The starting design is an 84-residue helical minibinder against the Holliday junction resolvase RecU from Mycoplasmatota.

Target sequence: MYKNRGMLLETIINQTIDYYTYNHIAFIEKKGLPIKFSNITSKENKLLLSNAFVYKRSTVDYIGCYKGRFIAFEAKSTNESFLASGNIKEHQKNYLKEIDKNGGIAFLIVFFGLYDEFYLLMYSDFMKIESKNQYRYEWIKKIGKRIPLTFPGIIDFLPYIDF

Starting binder: MFSKDQIERIFLRFFAVLNPDVDELVYKESKRKLKKVVESDPELKKMYRKAVRIAEEETDPKKKKEKIRELLVEVFKYLKEKER

Folding the sequences together gives this model.
């Protein structure tokens, strides 16, 4: 697992969606973990949870609204020339499938740390890739859309979706 | 002179070095990548040293945020001036 790449991609996406919110372009949020807990206490202006645990699988990382349309996407990183097939869980794919089926905008954003490149891949295009073990860079490059990194450290991905 | 792709990659790694939210492994990797690039460009080397000082030495969150923003502007302007 390449969590270093995920942390960089997450930081950039969080800056990007903050930019969208502040400029009234779109409202997109990172989903919280589904957590159960027994108690909440207040300390130093923070709420602390006791006996907290994740009680079900997360669906996708990001959801929101753009011009009246529901948006859902996964963000994935790899330090290889491929994204391992296990990196995208079945329940994540099923969630994107349901969003796409219901007229929403479902996609993936993939960061290749080996090439320092970001790609947007619509769910409908992603499902055309036949893969047993891995999603190769050359396939994602061919069918996806490269998202440039722009000042001050955002990937303006909304122009690249199929709206 | 820098290609558009080189500008994006160099800027990404300056961003990663300066961003306090990235983990240690990303920070080390980004420093390693930048160190190789800046060896042949004295101005980028100065900016790299400044980035490392800000990341490692500035403890005041408000001052650090301002210094990060200013340096990212400086880096981006320099790279765009040198774009092929």
């Amino acid at each position: 697992m390449y969590k270093n790449r995920g942390m960089l991609l997450e930081t950039i996406i969080n800056q990007t969606i903050d930019y969208y919110t502040y400029n009234h372009i779109a409202f997109i949020e990172k989903k919280g973990l589904p957590i159960k807990f027994s108690n909440i206490t207040s300390k130093e202006n923070k709420l602390l949870l006791s006996n907290a645990f994740v009680y079900k699988r997360s669906t996708v990382d990001y959801i929101g609204c753009y011009k009246g349309r529901f948006i859902a996407f996964e963000a994935k990183s790899t330090n290889e020339s491929f994204l391992a097939s296990g990196n995208i869980k079945e329940h994540q794919k099923n969630y994107l499938k349901e969003i796409d089926k219901n007229g929403g905008i479902a996609f993936l954003i993939v960061f290749f740390g080996l090439y320092d490149e970001f790609y947007l891949l619509m769910y409908s295009d992603f499902m055309k890739i036949e893969s047993k073990n891995q999603y190769r860079y050359e396939w994602i490059k061919k069918i996806g859309k490269r998202i440039p990194l722009t000042f001050p450290g955002i990937i303006d991905f909304l122009p690249y979706i199929d709206f | 002179m820098f290609s558009k792709d080189q500008i994006e990659r160099i800027f990404l790694r300056f961003f990663a070095v300066l961003n306090p939210d990235v983990d240690e492994l990303v920070y080390k990797e980004s420093k390693r990548k930048l160190k190789k690039v800046v060896e042949s460009d004295p101005e980028l080397k100065k900016m790299y040293r400044k980035a490392v000082r800000i990341a490692e030495e500035e403890t005041d969150p408000k001052k650090k945020k301002e210094k990060i923003r200013e340096l990212l502007v400086e880096v981006f302007k320099y790279l765009k001036e040198k774009e092929r």

Helix 1 makes most of the contacts. Its F11, L12, F15 and A16 cover a largely hydrophobic target surface that includes L8, I12, F111, F118, L149, F151 and P152. Beside them, binder D5 and E8 form salt bridges with target R146, while binder R9 and R13 pair with target E117 and D116, respectively. The following loop and helix 2 reach target N4, L8, G113 and D116, and V73 and F76 of helix 4 rest against target F151.

All structures and binding outcomes here are computed, and none is measured.

## Step 1: D23W/L25A

D23W/L25A: predicted binding deteriorates sharply versus the running best, the starting design. Binder D23, in the loop after helix 1, lies against target N4, while L25 in helix 2 has no lasting target contact. The variant cannot be placed reliably, so its contacts are unknown. The indole may be too bulky there, or trimming the leucine may weaken the binder's fold.

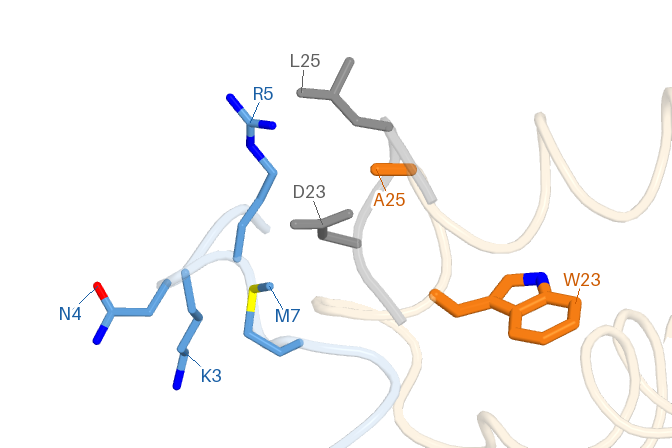
D23W/L25A near target K3, N4, R5 and M7, with old side chains gray, new ones orange and target residues blue. Only one of the repeated predictions is pictured each time, with dashes for its possible hydrogen bonds; only those that persist from model to model count as bonds in the text.

## Step 2: D5E/N19T

The computed verdict on D5E/N19T is strongly detrimental. Binder D5 in helix 1 pairs with target R146, and loop residue N19 grazes target T11 and Q15. Glutamate keeps the charge but adds length, and threonine branches close to the backbone. Both changes look mild, yet no trustworthy complex emerges, and the old contacts do not explain why.

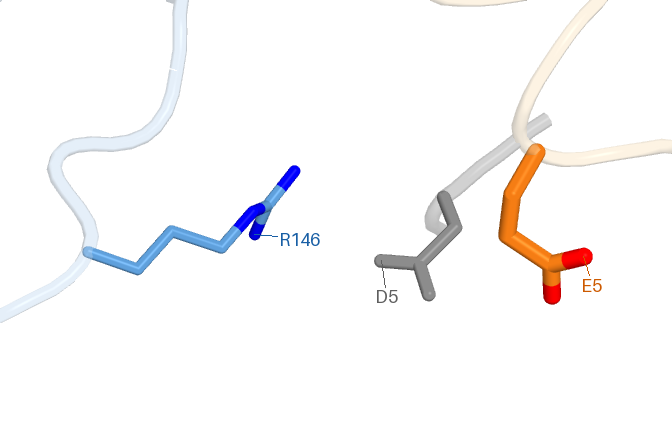
D5E with target R146.

## Step 3: D21N/V26A

D21N/V26A leaves the binder's predicted hold looser than in the running best. Binder loop residue D21 only brushes target M7 and T11, whereas N21 makes a backbone hydrogen bond to target N4. In helix 2, the smaller A26 keeps little of the valine's contact with target L8.

The interface also shifts: binder D23 gains contacts with target L8 and binder L25 reaches target N79, but binder L12 and A16 lose L8. Poorer hydrophobic cover of that leucine may outweigh the gains.

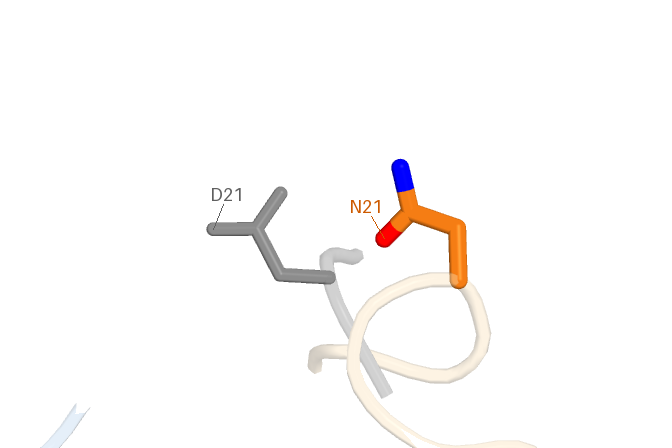
D21N, with the old binder laid onto the new pose and no target residue near enough to draw.

## Step 4: R9A/A16N

In silico, the R9A/A16N variant's affinity falls far below the running best. Binder R9 hydrogen-bonds to the backbone of target Y115, lies against D116 and forms a salt bridge with E117, none of which a methyl group can reproduce. Further along helix 1, A16N puts a polar amide where alanine meets target L8. Either change could explain why the binding mode becomes uncertain.

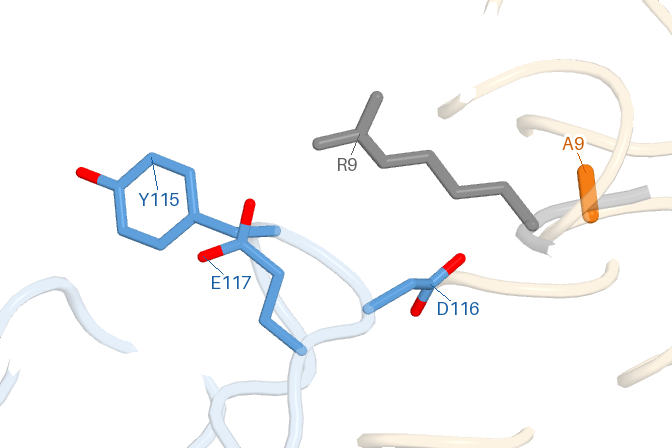
R9A laid onto the earlier design's pose, with target Y115, D116 and E117.

## Step 5: P61D/F76Y

P61D/F76Y: predicted binding improves over the running best. Both positions are in helix 4. Binder position 61 has no persistent target contact as proline or aspartate, and Y76 rests against target F151 as the phenylalanine did. Tyrosine preserves the aromatic pairing, and aspartate may suit the start of the helix, but the contacts do not account for the gain. Both mutations carry forward.

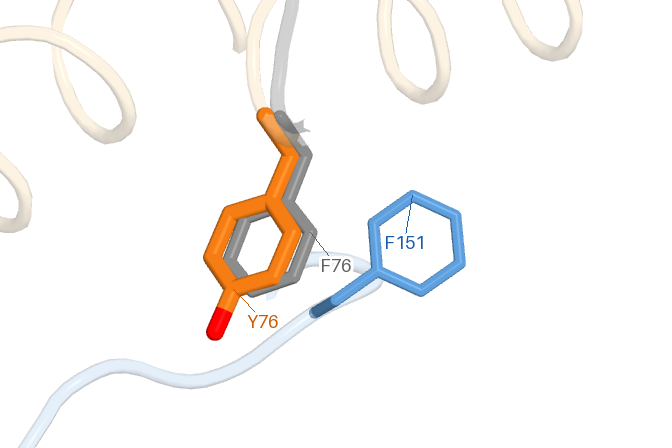
F76Y with target F151.

## Step 6: D21H/R69L

For D21H/R69L, the computed verdict is detrimental. Binder D21 now skims target G6 and T11, and histidine does little more with target M7 and T11. Position 69 in helix 4 makes no sustained contact as arginine or leucine. Meanwhile, binder V26 loses target L8. Both replacements of D21 so far coincide with less cover of L8, although neither is tested alone.

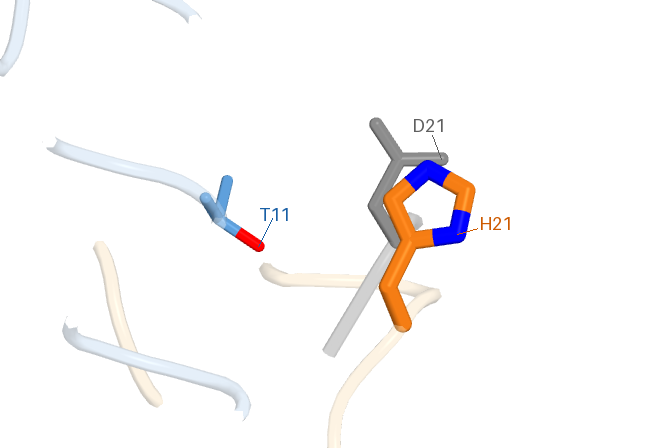
D21H with target T11.

## Step 7: K33A/Y76H

K33A/Y76H leaves the modelled hold much looser, with the binder in a different pose. Binder K33 in helix 2 supplies a hydrogen bond to the backbone of target G113 and a salt bridge with D116, and alanine makes neither. The smaller, more polar H76 no longer stays against target F151. Two separate contact sites go at once, so their shares of the loss are unknown.

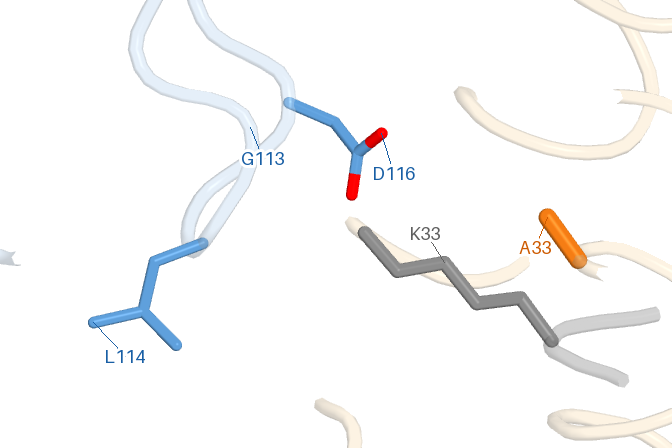
K33A with target G113, L114 and D116.

## Step 8: R9M/F15I/V26F/L72A

In silico, the R9M/F15I/V26F/L72A variant's affinity declines steeply, and no dependable pose is found. Methionine removes the charge that binder R9 offers target E117. Isoleucine replaces the broad ring of binder F15, which spans target L8, T11, I12, Q15 and G153. V26F adds bulk beside target L8, and L72A shortens a helix 4 residue that just reaches target F151. All four new side chains are hydrophobic, which suggests that this surface also needs the appropriate shape and charge.

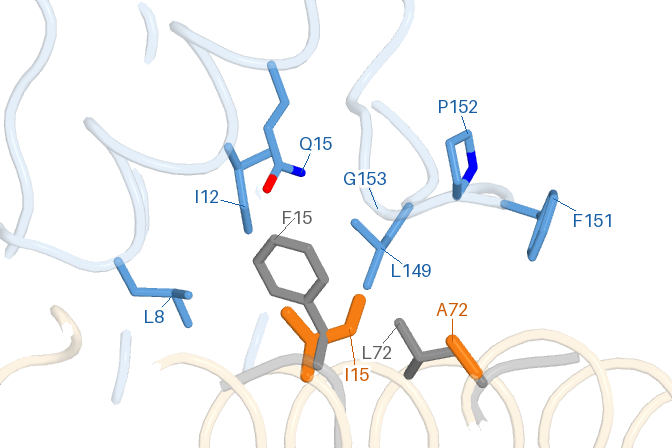
F15I and L72A with target L8, I12, Q15, L149, F151, P152 and G153.

## Step 9: R69F/Y76W

R69F/Y76W: predicted binding improves on the running best. Binder position 69, previously without a stable target contact, now sets a phenyl ring against target F151. The larger W76 keeps F151 and extends to target T150. Enclosing the target's ring with more aromatic surface is a plausible source of the gain, though neither mutation is isolated. The leucine tried at 69 in step 6 made no such contact. F69 and W76 carry forward.

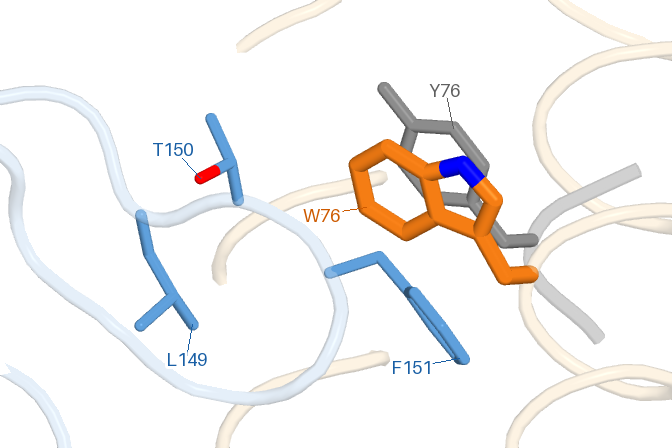
Y76W with target L149, T150 and F151.

## Step 10: R13Y/N19R

The verdict from modelling R13Y/N19R is detrimental. In helix 1, Y13 hydrogen-bonds to target D116 and lies against it, but gives up the arginine's salt bridge. Binder R19 only grazes target T11 and Q15, as the asparagine did. Binder R9 also loses its close fit against target D116, and binder L12 loses target L8. A neutral ring may be a poor substitute for a flexible cation beside this aspartate.

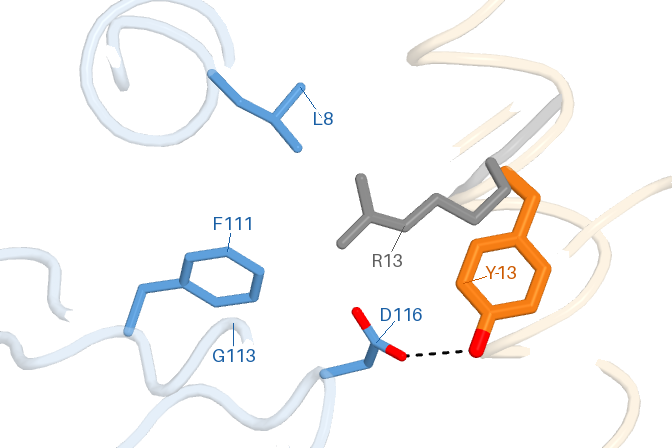
R13Y with target L8, F111, G113 and D116.

## Step 11: L12T/K33W

L12T/K33W leaves the predicted hold far looser, with no credible placement on the target. Binder L12 sits at the center of the interface, touching target L8, F111, D116, F118 and L149. Threonine is shorter and more polar, and probably underfills that space. Tryptophan at binder position 33 also removes a charged partner of target D116 and adds bulk, so the loss cannot be assigned to L12T alone.

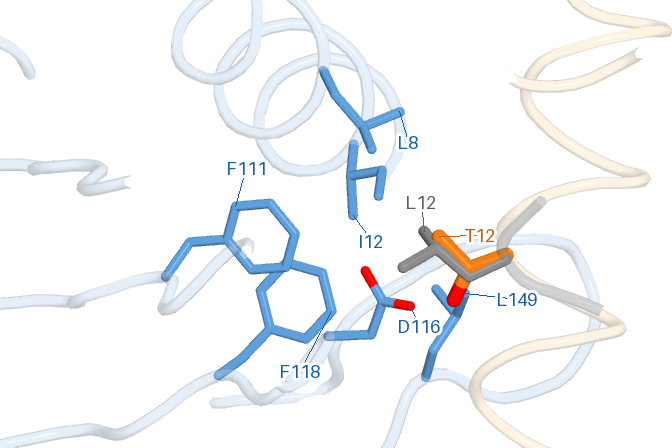
L12T with target L8, I12, F111, D116, F118 and L149.

## Step 12: R13T/N19H

In silico, the R13T/N19H variant's affinity declines relative to the running best. Binder H19 engages more than the asparagine did, resting on target T11 and hydrogen-bonding to Q15. However, the short, neutral T13 loses target D116. Also gone are the salt bridge from binder R9 to target E117, binder V26's contact with target L8, and binder K33's hydrogen bond to target G113. As in step 10, removing the charge at 13 accompanies wider losses.

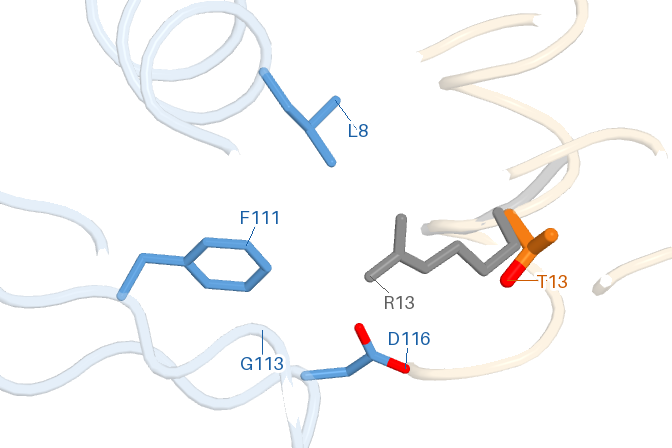
R13T with target L8, F111, G113 and D116.

## Step 13: D5I/E8K

D5I/E8K: predicted binding deteriorates severely, and the pose becomes unreliable. Both helix 1 acids pair with target R146, and binder E8 also lies along target P148 and L149. Isoleucine removes one salt bridge, while lysine replaces the other with likely repulsion. Any relief from removing binder D5's charge near target E117 appears insufficient to compensate.

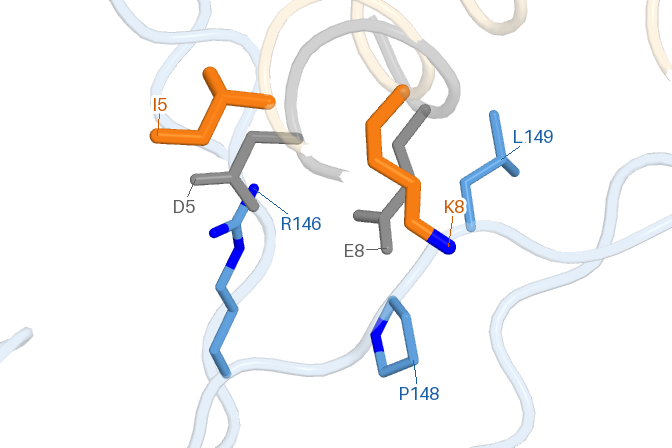
D5I/E8K with target R146, P148 and L149.

## Step 14: R9K/N19R/D23S/A55V

The computed verdict on R9K/N19R/D23S/A55V is beneficial. Binder K9 keeps the hydrogen bond to the backbone of target Y115, the contact with D116 and the salt bridge with E117. It also fits closely against E117, although it sits near the like-charged target R146. Binder R19 now lies against target L8, probably through its aliphatic stem. S23 gives up the aspartate's faint contacts with target R5 and G6, and position 55 in helix 3 stays out of contact.

Binder V26 loses target L8 and binder K33 loses target G113 and D116, so those contacts appear dispensable here. R19 did not settle against L8 in step 10, which suggests that its role depends on the other mutations. All four carry forward, with none individually credited.

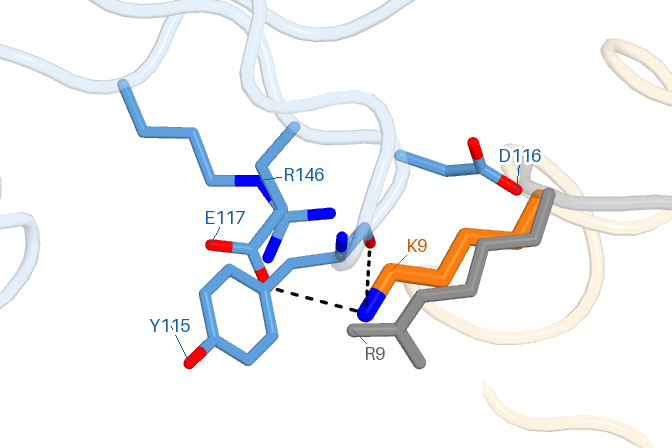
R9K with target Y115, D116, E117 and R146.

## Step 15: R13K/P20L

R13K/P20L leaves the predicted hold about as it was. Binder K13 keeps the salt bridge with target D116, and loop position 20 has no regular target contact as proline or leucine. Set beside the tyrosine and threonine variants, this suggests that positive charge matters more at 13 than arginine's particular shape. Neither mutation is kept.

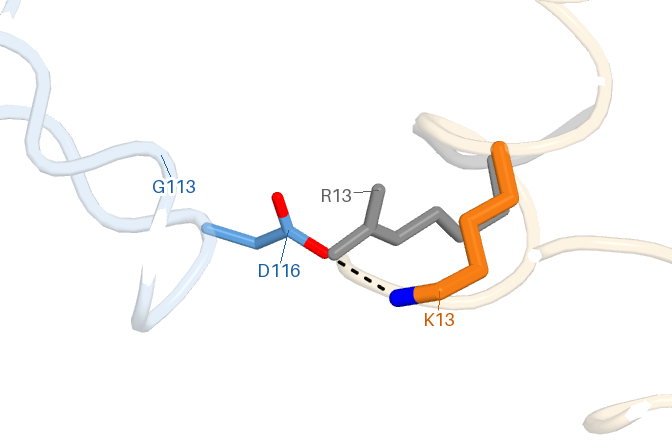
R13K with target G113 and D116.

## Final design and target preferences

The overall best design comes from step 14 and differs from the start by R9K/N19R/D23S/A55V/P61D/R69F/F76W. Its interface is confidently modelled, and its predicted binding is far better than that of the starting design.

Final binder: MFSKDQIEKIFLRFFAVLRPDVSELVYKESKRKLKKVVESDPELKKMYRKAVRIVEEETDDKKKKEKIFELLVEVWKYLKEKER

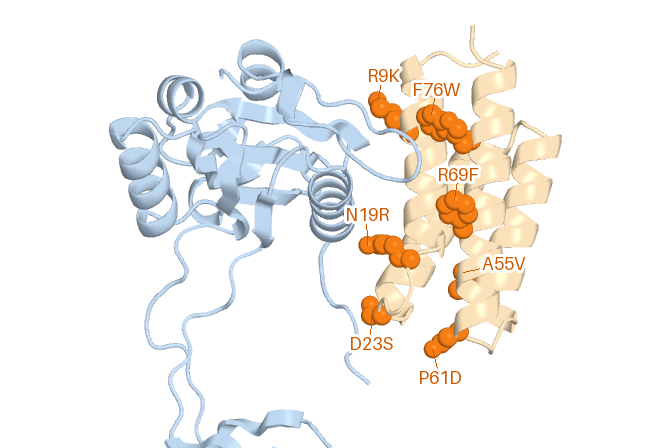
The final complex, with the target pale blue, the binder pale orange and side chains that differ from the start as orange spheres.

Every step changes several residues, so preferences at single positions are inferences. The predictions favor a hydrophobic face on helix 1: F11 against target L149, F151 and P152, L12 in the central patch, a broad ring at 15, and a small nonpolar residue at 16 against target L8. Binder R19 can add further cover of that leucine. On helix 4, they favor large aromatics at 69 and 76, joining V73 around target F151.

Along the edge, the predictions favor matched charges: binder D5 and E8 for target R146, and lysine or arginine at binder positions 9 and 13 for target E117 and D116. They disfavor variants that neutralize or reverse these charges, shrink L12 or F15, put a polar residue at 16, or break the aromatic contact at 76.